Researcher: What is the starting design, and how does it sit? The target is a putative dual specificity phosphatase from Sulfolobales Beppu filamentous virus 3, possibly just one domain of it.

Target sequence: MIVRRVDDIVWQSDYEYAIKHGNEYDYVISVAKECKHPRASLWIPQDDNVYIPADRYVTVYNFIKQHDNGKSKFLIHCCAGMSRSVAYSIAYLVLRYGITVSEAKRRMGINYMLHPDIEKSLVM

Starting binder: NPIRITMEHLASFAERLQRYLVELERLRAAGGSPEVDEKIRLTRNGIEQAARDYREAARELAAQ

A model of the two together, with the target as the first chain:
């Protein structure tokens, strides 16, 4: 079971955590084709190990921005919690704070490269 | 179907491992610099994580 703090209002996790703890969040964002949370507020049926189109990253960022009311809590999850939801969380940090991918990884405690095609997609 | 989903995850993790090995070969051929060395280290960490994911999915399949 994997969960990471992304920023003050966003967390990233695997599916097991999302199923067990998703009700603790105001919004659950599922970014896996095969792992949709029953209460998903937004579902992007993302295939693993592929280049992620920038408009999908922007969609998640805009959803969070639109629903942030100063108290809102968001959970971004995929299946294993090691690839897709990490990528969408990194993209959110880049878009929200104007930081680099490397800095976003540092903030999240990500000490590994994602799939090469996903890494390329993050250099928006 | 839980068995089909688990088999798809095994294939996905195996494909990811293959792509990491290709990337590692490319980085080693690029020669030594601090930036390349860091990418090699991060890629090896990715291999370890994908191997863990593969073993977990394999255990799950065996339990079905």
């Amino acid at each position: 079971m994997i969960v990471r703090r992304v920023d003050d209002i966003v967390w990233q996790s695997d599916y097991e955590y999302a199923i067990k703890h998703g009700n603790e969040y105001d919004y659950v964002i599922s970014v896996a084709k095969e792992c949709k949370h029953p209460r998903a507020s937004l579902w992007i049926p993302q295939d693993d190990n592929v280049y992620i189109p920038a408009d999908r990253y922007v969609t998640v960022y805009n959803f969070i921005k639109q629903h942030d009311n100063g108290k809102s809590k968001f959970l971004i999850h995929c299946c294993a919690g090691m690839s897709r939801s990490v990528a969408y969380s990194i993209a959110y940090l880049v878009l929200r704070y104007g930081i680099t991918v490397s800095e976003a990884k540092r903030r999240m405690g990500i000490n590994y490269m994602l799939h090469p095609d996903i890494e390329k997609s993050l250099v928006m | 179907n839980p068995i089909r989903i688990t088999m798809e995850h095994l294939a996905s993790f195996a494909e990811r491992l293959q792509r990491y090995l290709v990337e590692l070969e490319r980085l080693r051929a690029a020669g030594g610099s601090p930036e390349v060395d860091e990418k090699i280290r991060l890629t090896r960490n990715g291999i370890e994580q994908a191997a863990r994911d593969y073993r977990e999915a394999a255990r799950e399949l065996a339990a079905q």

Modeller: All structures and binding outcomes here are computed, not measured. The design is a 64-residue minibinder that engages the target through two helices. On the first, H9 hydrogen bonds to target E34, S12 and R16 to target N49, and Y20 to the backbone of target M113. On the second, L42 and N45 lie along the target's N111–M113 loop. Each trial alters the template, the best design so far.

Researcher: What's the likely effect of E60R?

Modeller: Likely a loss in binding. Binder E60, on the second helix, has no stable contact to lose, yet the variant cannot be placed reliably on the target. The contacts don't explain why.

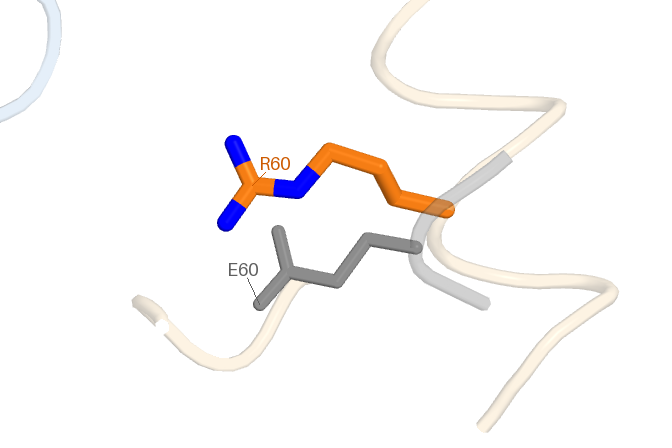
E60R, with no target residue near enough to draw; close-ups show old side chains in gray, new ones in orange and target residues in blue. Only one of the repeated predictions is pictured each time, with dashes for its possible hydrogen bonds; the text goes by what most predictions agree on, which may be fewer bonds.

Researcher: Tighter or looser binding after L42F?

Modeller: Looser, by prediction. Binder L42 nestles against target N111, Y112 and M113, with a backbone hydrogen bond to M113. Phenylalanine leaves the binding mode uncertain, perhaps because its ring is too bulky there.

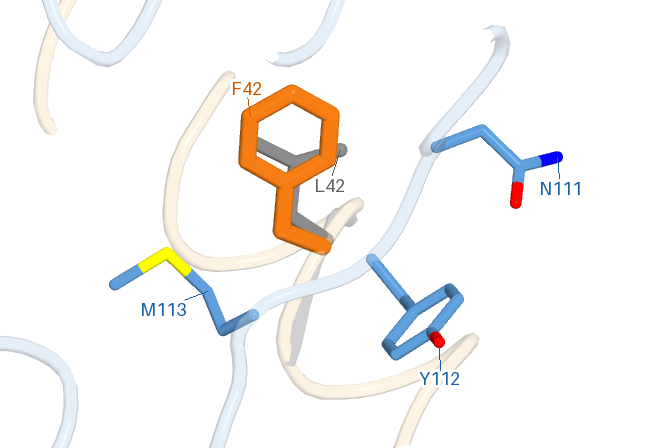
L42F overlaid on the template's pose, beside target N111, Y112 and M113.

Researcher: Does T6V weaken or strengthen the association?

Modeller: It is predicted to strengthen it greatly, and becomes the template. On the first helix, threonine makes no lasting contact, whereas valine rests against target D14 and E16. Trading a hydroxyl for a methyl plausibly suits the carbon portions of those residues. The binder also shifts: its P2 meets target Y15, E16 and I19, while its S12 gives up hydrogen bonding to target N49.

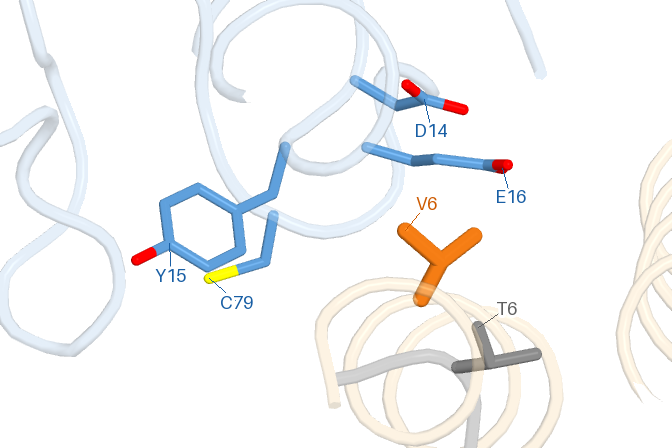
T6V with the old binder overlaid on the new pose, near target D14, Y15, E16 and C79.

Researcher: What should we expect from N45V with E56W?

Modeller: Likely a large loss in binding. Binder N45 hydrogen bonds to the backbone of target N111, which valine's side chain cannot do, while binder E56 only grazes target M1. No reliable arrangement emerges, and either substitution could be responsible.

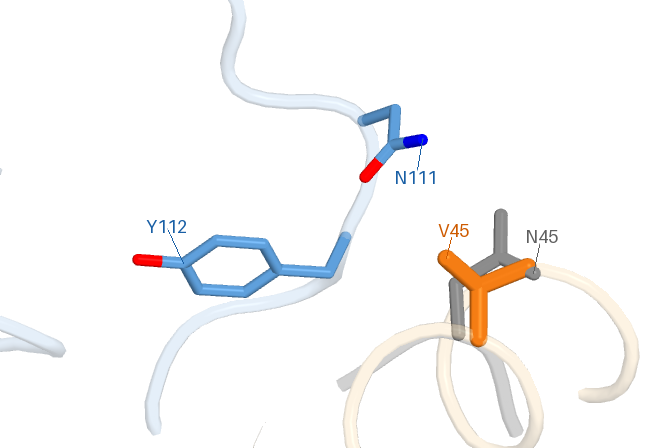
N45V overlaid on the template's pose, beside target N111 and Y112.

Researcher: Tighter or looser after V6Y?

Modeller: Neither, really, in the predictions, so valine stays. Tyrosine keeps target D14 and E16 and also reaches M1 and A80. However, binder P2 parts from target E16, and binder D53 from target I2, which may cancel any benefit.

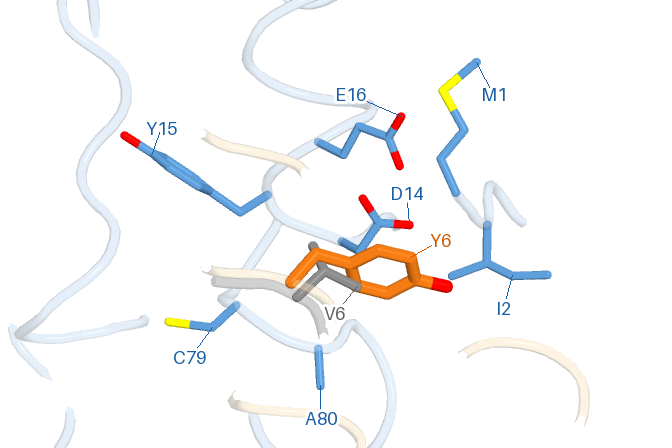
V6Y among target M1, I2, D14, Y15, E16, C79 and A80.

Researcher: Does P2Y with G46I weaken or strengthen the association?

Modeller: The pair is predicted to weaken it sharply, leaving no dependable placement. Binder P2 sits against target Y15, E16 and I19, and binder G46 just brushes target M82 and Y112. Both substitutions add bulk, so crowding at either site is possible.

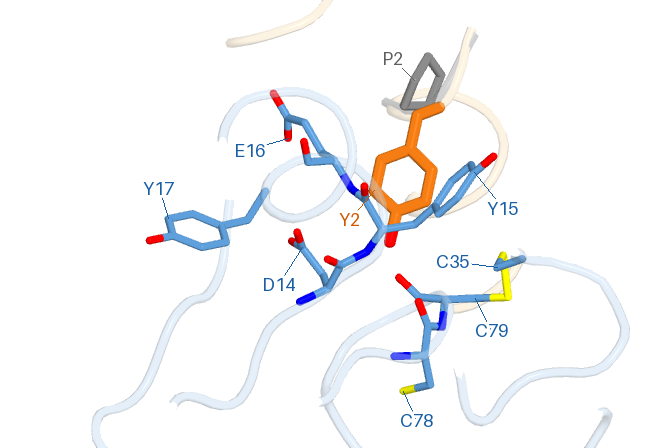
P2Y overlaid on the template's pose, near target D14, Y15, E16, Y17, C35, C78 and C79.

Researcher: What's the likely effect of F13W?

Modeller: Likely a loss in binding. From the first helix, binder F13 contacts target M82, S83, Y112 and L114. Tryptophan retains all but L114, suggesting that the larger ring fits this mostly hydrophobic patch less well.

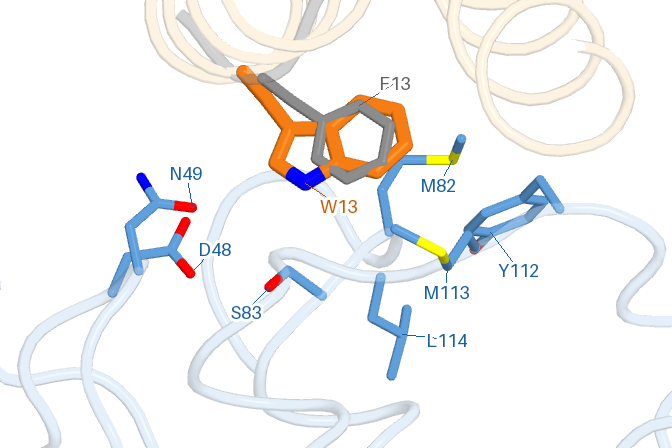
F13W among target D48, N49, M82, S83, Y112, M113 and L114.

Researcher: Tighter or looser after L42Y?

Modeller: Much looser, as modelled. Tyrosine touches target N111 as well as Y112 and M113, but the backbone hydrogen bond to M113 disappears. The ring may hold the two backbones apart.

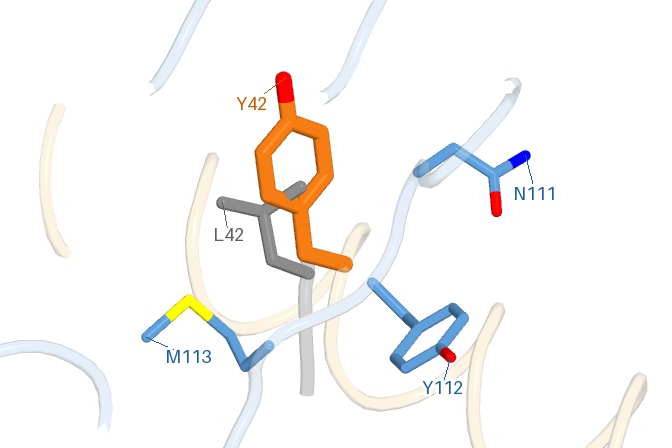
L42Y beside target N111, Y112 and M113.

Researcher: Does L42D weaken or strengthen the association?

Modeller: It is expected to weaken it greatly. Aspartate keeps leucine's contacts with target Y112 and M113, backbone hydrogen bond included. The likely cost is chemical: a charged group, which prefers water, replaces a hydrophobic one against those side chains.

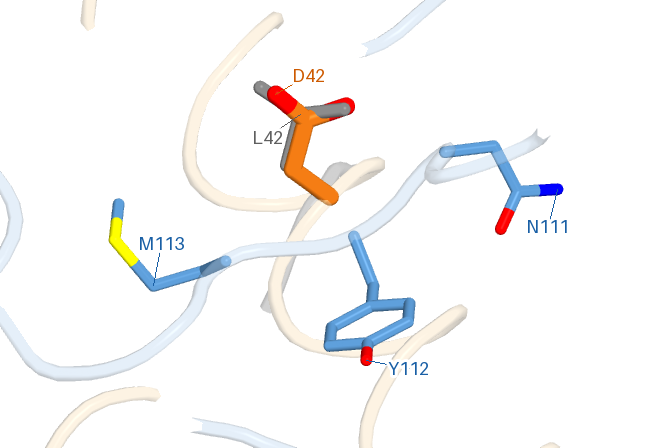
L42D beside target N111, Y112 and M113.

Researcher: What's the likely effect of Y20H with E56L?

Modeller: Likely a loss in binding. Binder Y20 covers target M113 and P116, whereas the smaller, more polar histidine only skims P116. Leucine at binder position 56 also drops a faint contact with target M1. The lost tyrosine packing is a plausible cause, but this trial doesn't isolate it.

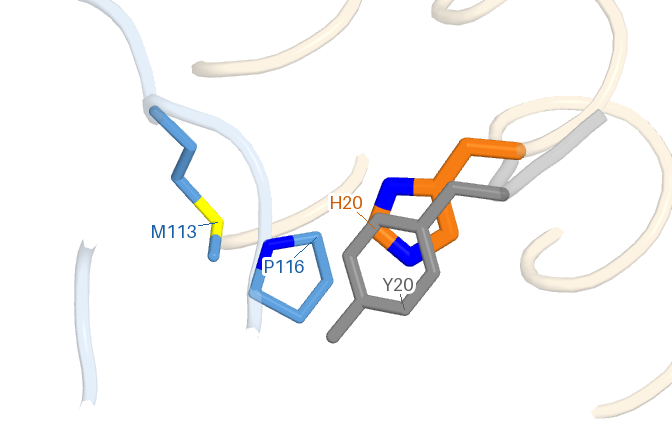
Y20H near target M113 and P116.

Researcher: Tighter or looser after I3Y with I5F?

Modeller: Much looser, by prediction. These first-helix positions keep their respective partners, target E16 and Y15. The new tyrosine adds a hydrogen bond to target K20, and the phenylalanine reaches target C35, so the contacts don't account for the decline.

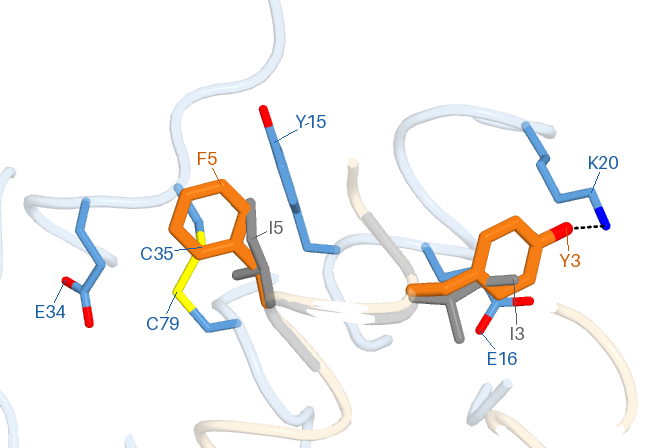
I3Y and I5F near target Y15, E16, K20, E34, C35 and C79.

Researcher: Does E48A with E60R weaken or strengthen the association?

Modeller: The pair is predicted to strengthen it, and both substitutions enter the template. Binder position 48 has no persistent contact before or after. Binder E60, though, now lies near the like-charged target E16, and arginine replaces that repulsion with a salt bridge while also touching target M1. Binder F13 gains target H115 too.

Researcher: Why would E60R fare differently than in the first trial?

Modeller: Possibly because the shift accompanying T6V brings it within reach of target E16. But E48A is also present, so arginine can't take sole credit.

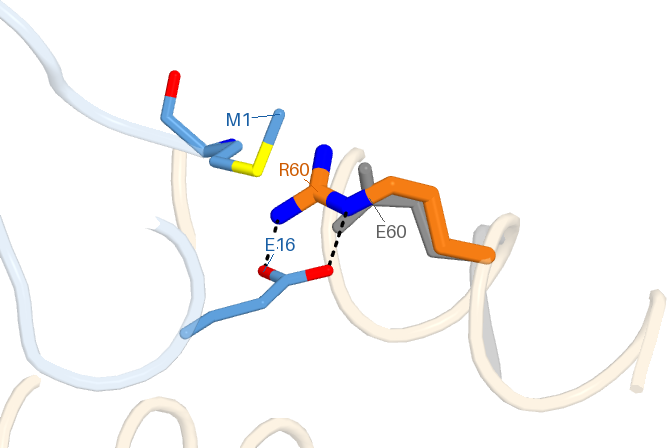
E60R beside target M1 and E16.

Researcher: What's the likely effect of L42I with A50S?

Modeller: Likely a large loss in binding, with no trustworthy binding mode. Isoleucine branches closer to the backbone than leucine, which might disturb the fit against target Y112 and M113. Serine adds polarity where binder A50 lightly meets target M82. Their effects can't be separated.

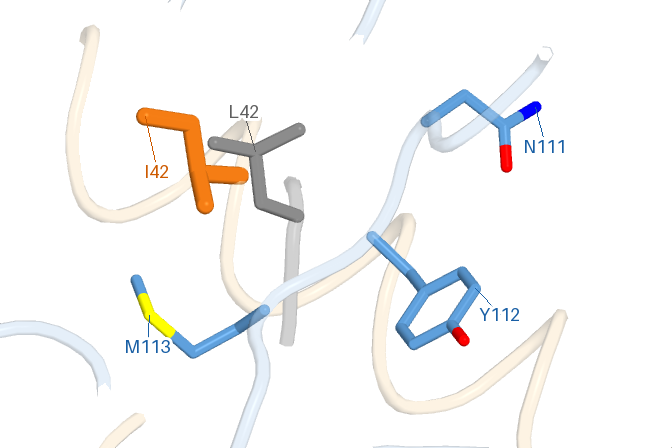
L42I overlaid on the template's pose, beside target N111, Y112 and M113.

Researcher: Tighter or looser after L17V with D53Y?

Modeller: Much looser, as computed. Binder L17 grazes target M113, L114 and P116, and valine reaches only P116. Tyrosine keeps binder D53's contact with target I2, adds G81 and M82, and hydrogen bonds to target R4. But the binder moves, its P2 leaving target E16 and I19 and its I3 leaving E16. Those losses may outweigh the new contacts.

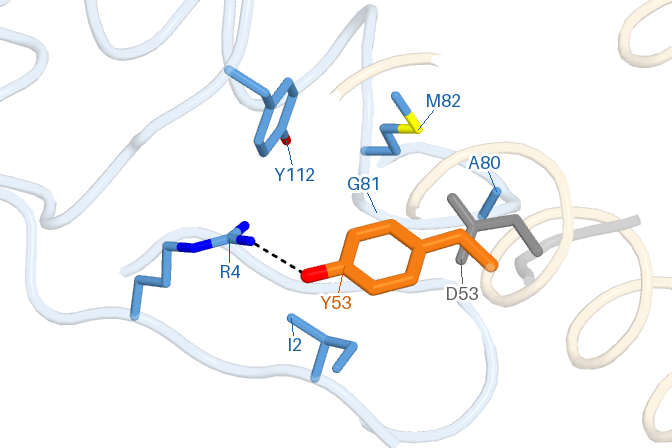
D53Y with the old binder overlaid on the new pose, near target I2, R4, A80, G81, M82 and Y112.

Researcher: Does V6N weaken or strengthen the association?

Modeller: It is predicted to weaken it severely. Binder V6 lies against target D14, Y15 and E16, and with asparagine the placement becomes uncertain. Since threonine also fares poorly while tyrosine matches valine, this spot seems to need nonpolar surface more than a particular size.

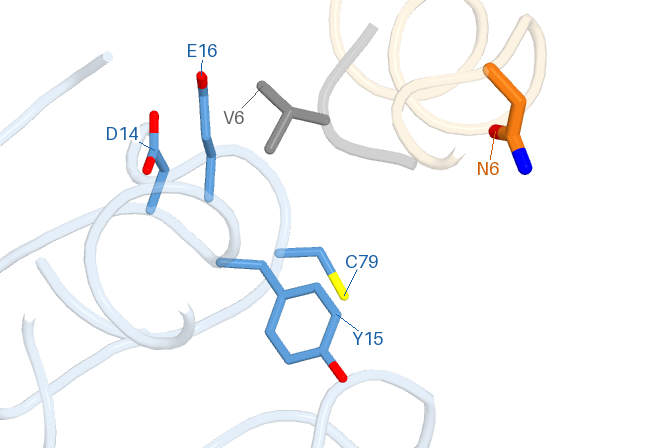
V6N overlaid on the template's pose, near target D14, Y15, E16 and C79.

Researcher: What's the likely effect of P2W?

Modeller: Likely a loss in binding. Tryptophan meets the same target residues as proline, Y15, E16 and I19, but binder R16 loses its hydrogen bond to target N49. The large ring may nudge the first helix out of position.

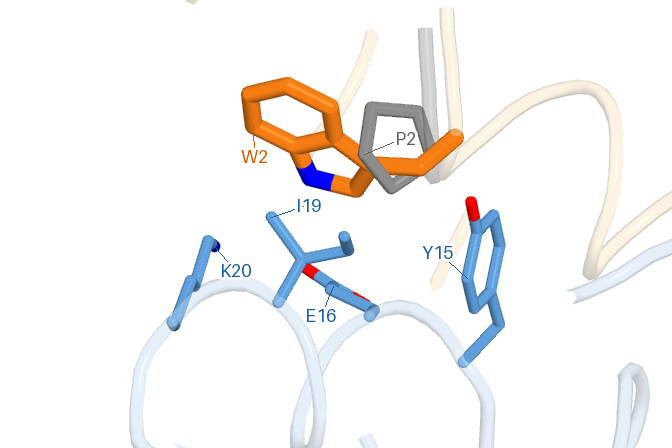
P2W near target Y15, E16, I19 and K20.

Researcher: Tighter or looser after N45L?

Modeller: Looser, by prediction. Leucine cannot make asparagine's hydrogen bond to the backbone of target N111, and only brushes N111 and Y112. Binder R16 also loses contact with target P116. Position 45 appears to need its polar amide.

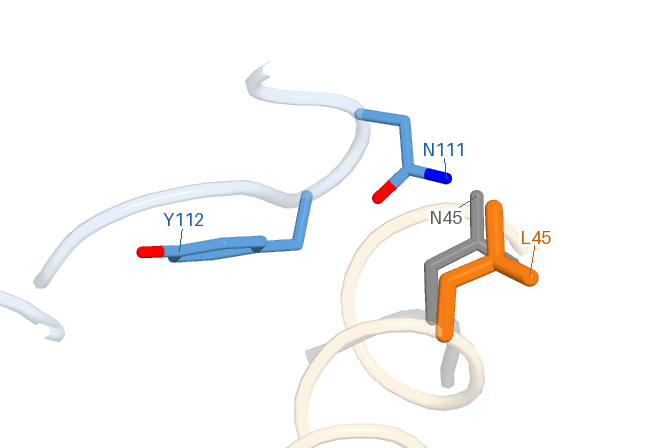
N45L beside target N111 and Y112.

Researcher: Which design comes out best overall?

Modeller: The one carrying T6V, E48A and E60R. It is predicted to bind far better than the start, with a confidently modelled interface.

Final binder: NPIRIVMEHLASFAERLQRYLVELERLRAAGGSPEVDEKIRLTRNGIAQAARDYREAARRLAAQ

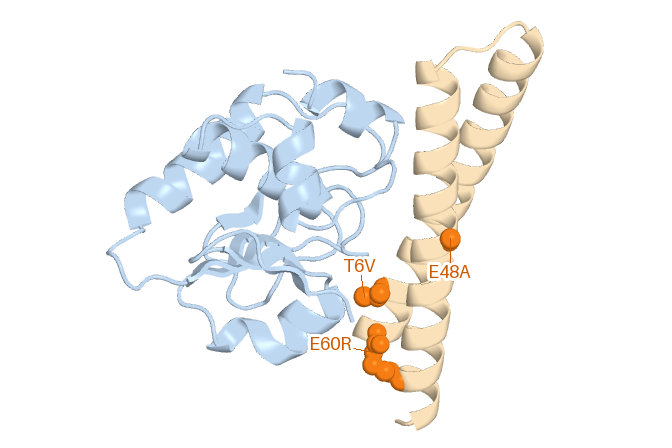
The final complex, with the target pale blue, the binder pale orange and side chains that differ from the start as orange spheres.

Researcher: So what does this target want from a binder?

Modeller: The predictions favor nonpolar surface at binder position 6, against target D14, Y15 and E16, with compact P2 alongside. They favor phenylalanine at 13 on the patch around target M82 and L114, and leucine at 42 against target Y112 and M113, with its backbone hydrogen bond intact. Tyrosine at 20 over target M113 and P116 also looks useful, though the evidence is a paired substitution.

Among polar contacts, they favor asparagine at 45 for the backbone of target N111, and the best design retains hydrogen bonds from binder H9 to target E34 and binder R16 to target N49. Arginine at 60 suits target E16, though it is favored only alongside T6V and E48A.

They argue against small polar side chains at 6, rings or a negative charge at 42, tryptophan at 2 or 13, and a hydrophobic replacement at 45. Extra contacts from bulkier side chains bring no predicted gain here, so preserving the existing fit looks more valuable than enlarging it.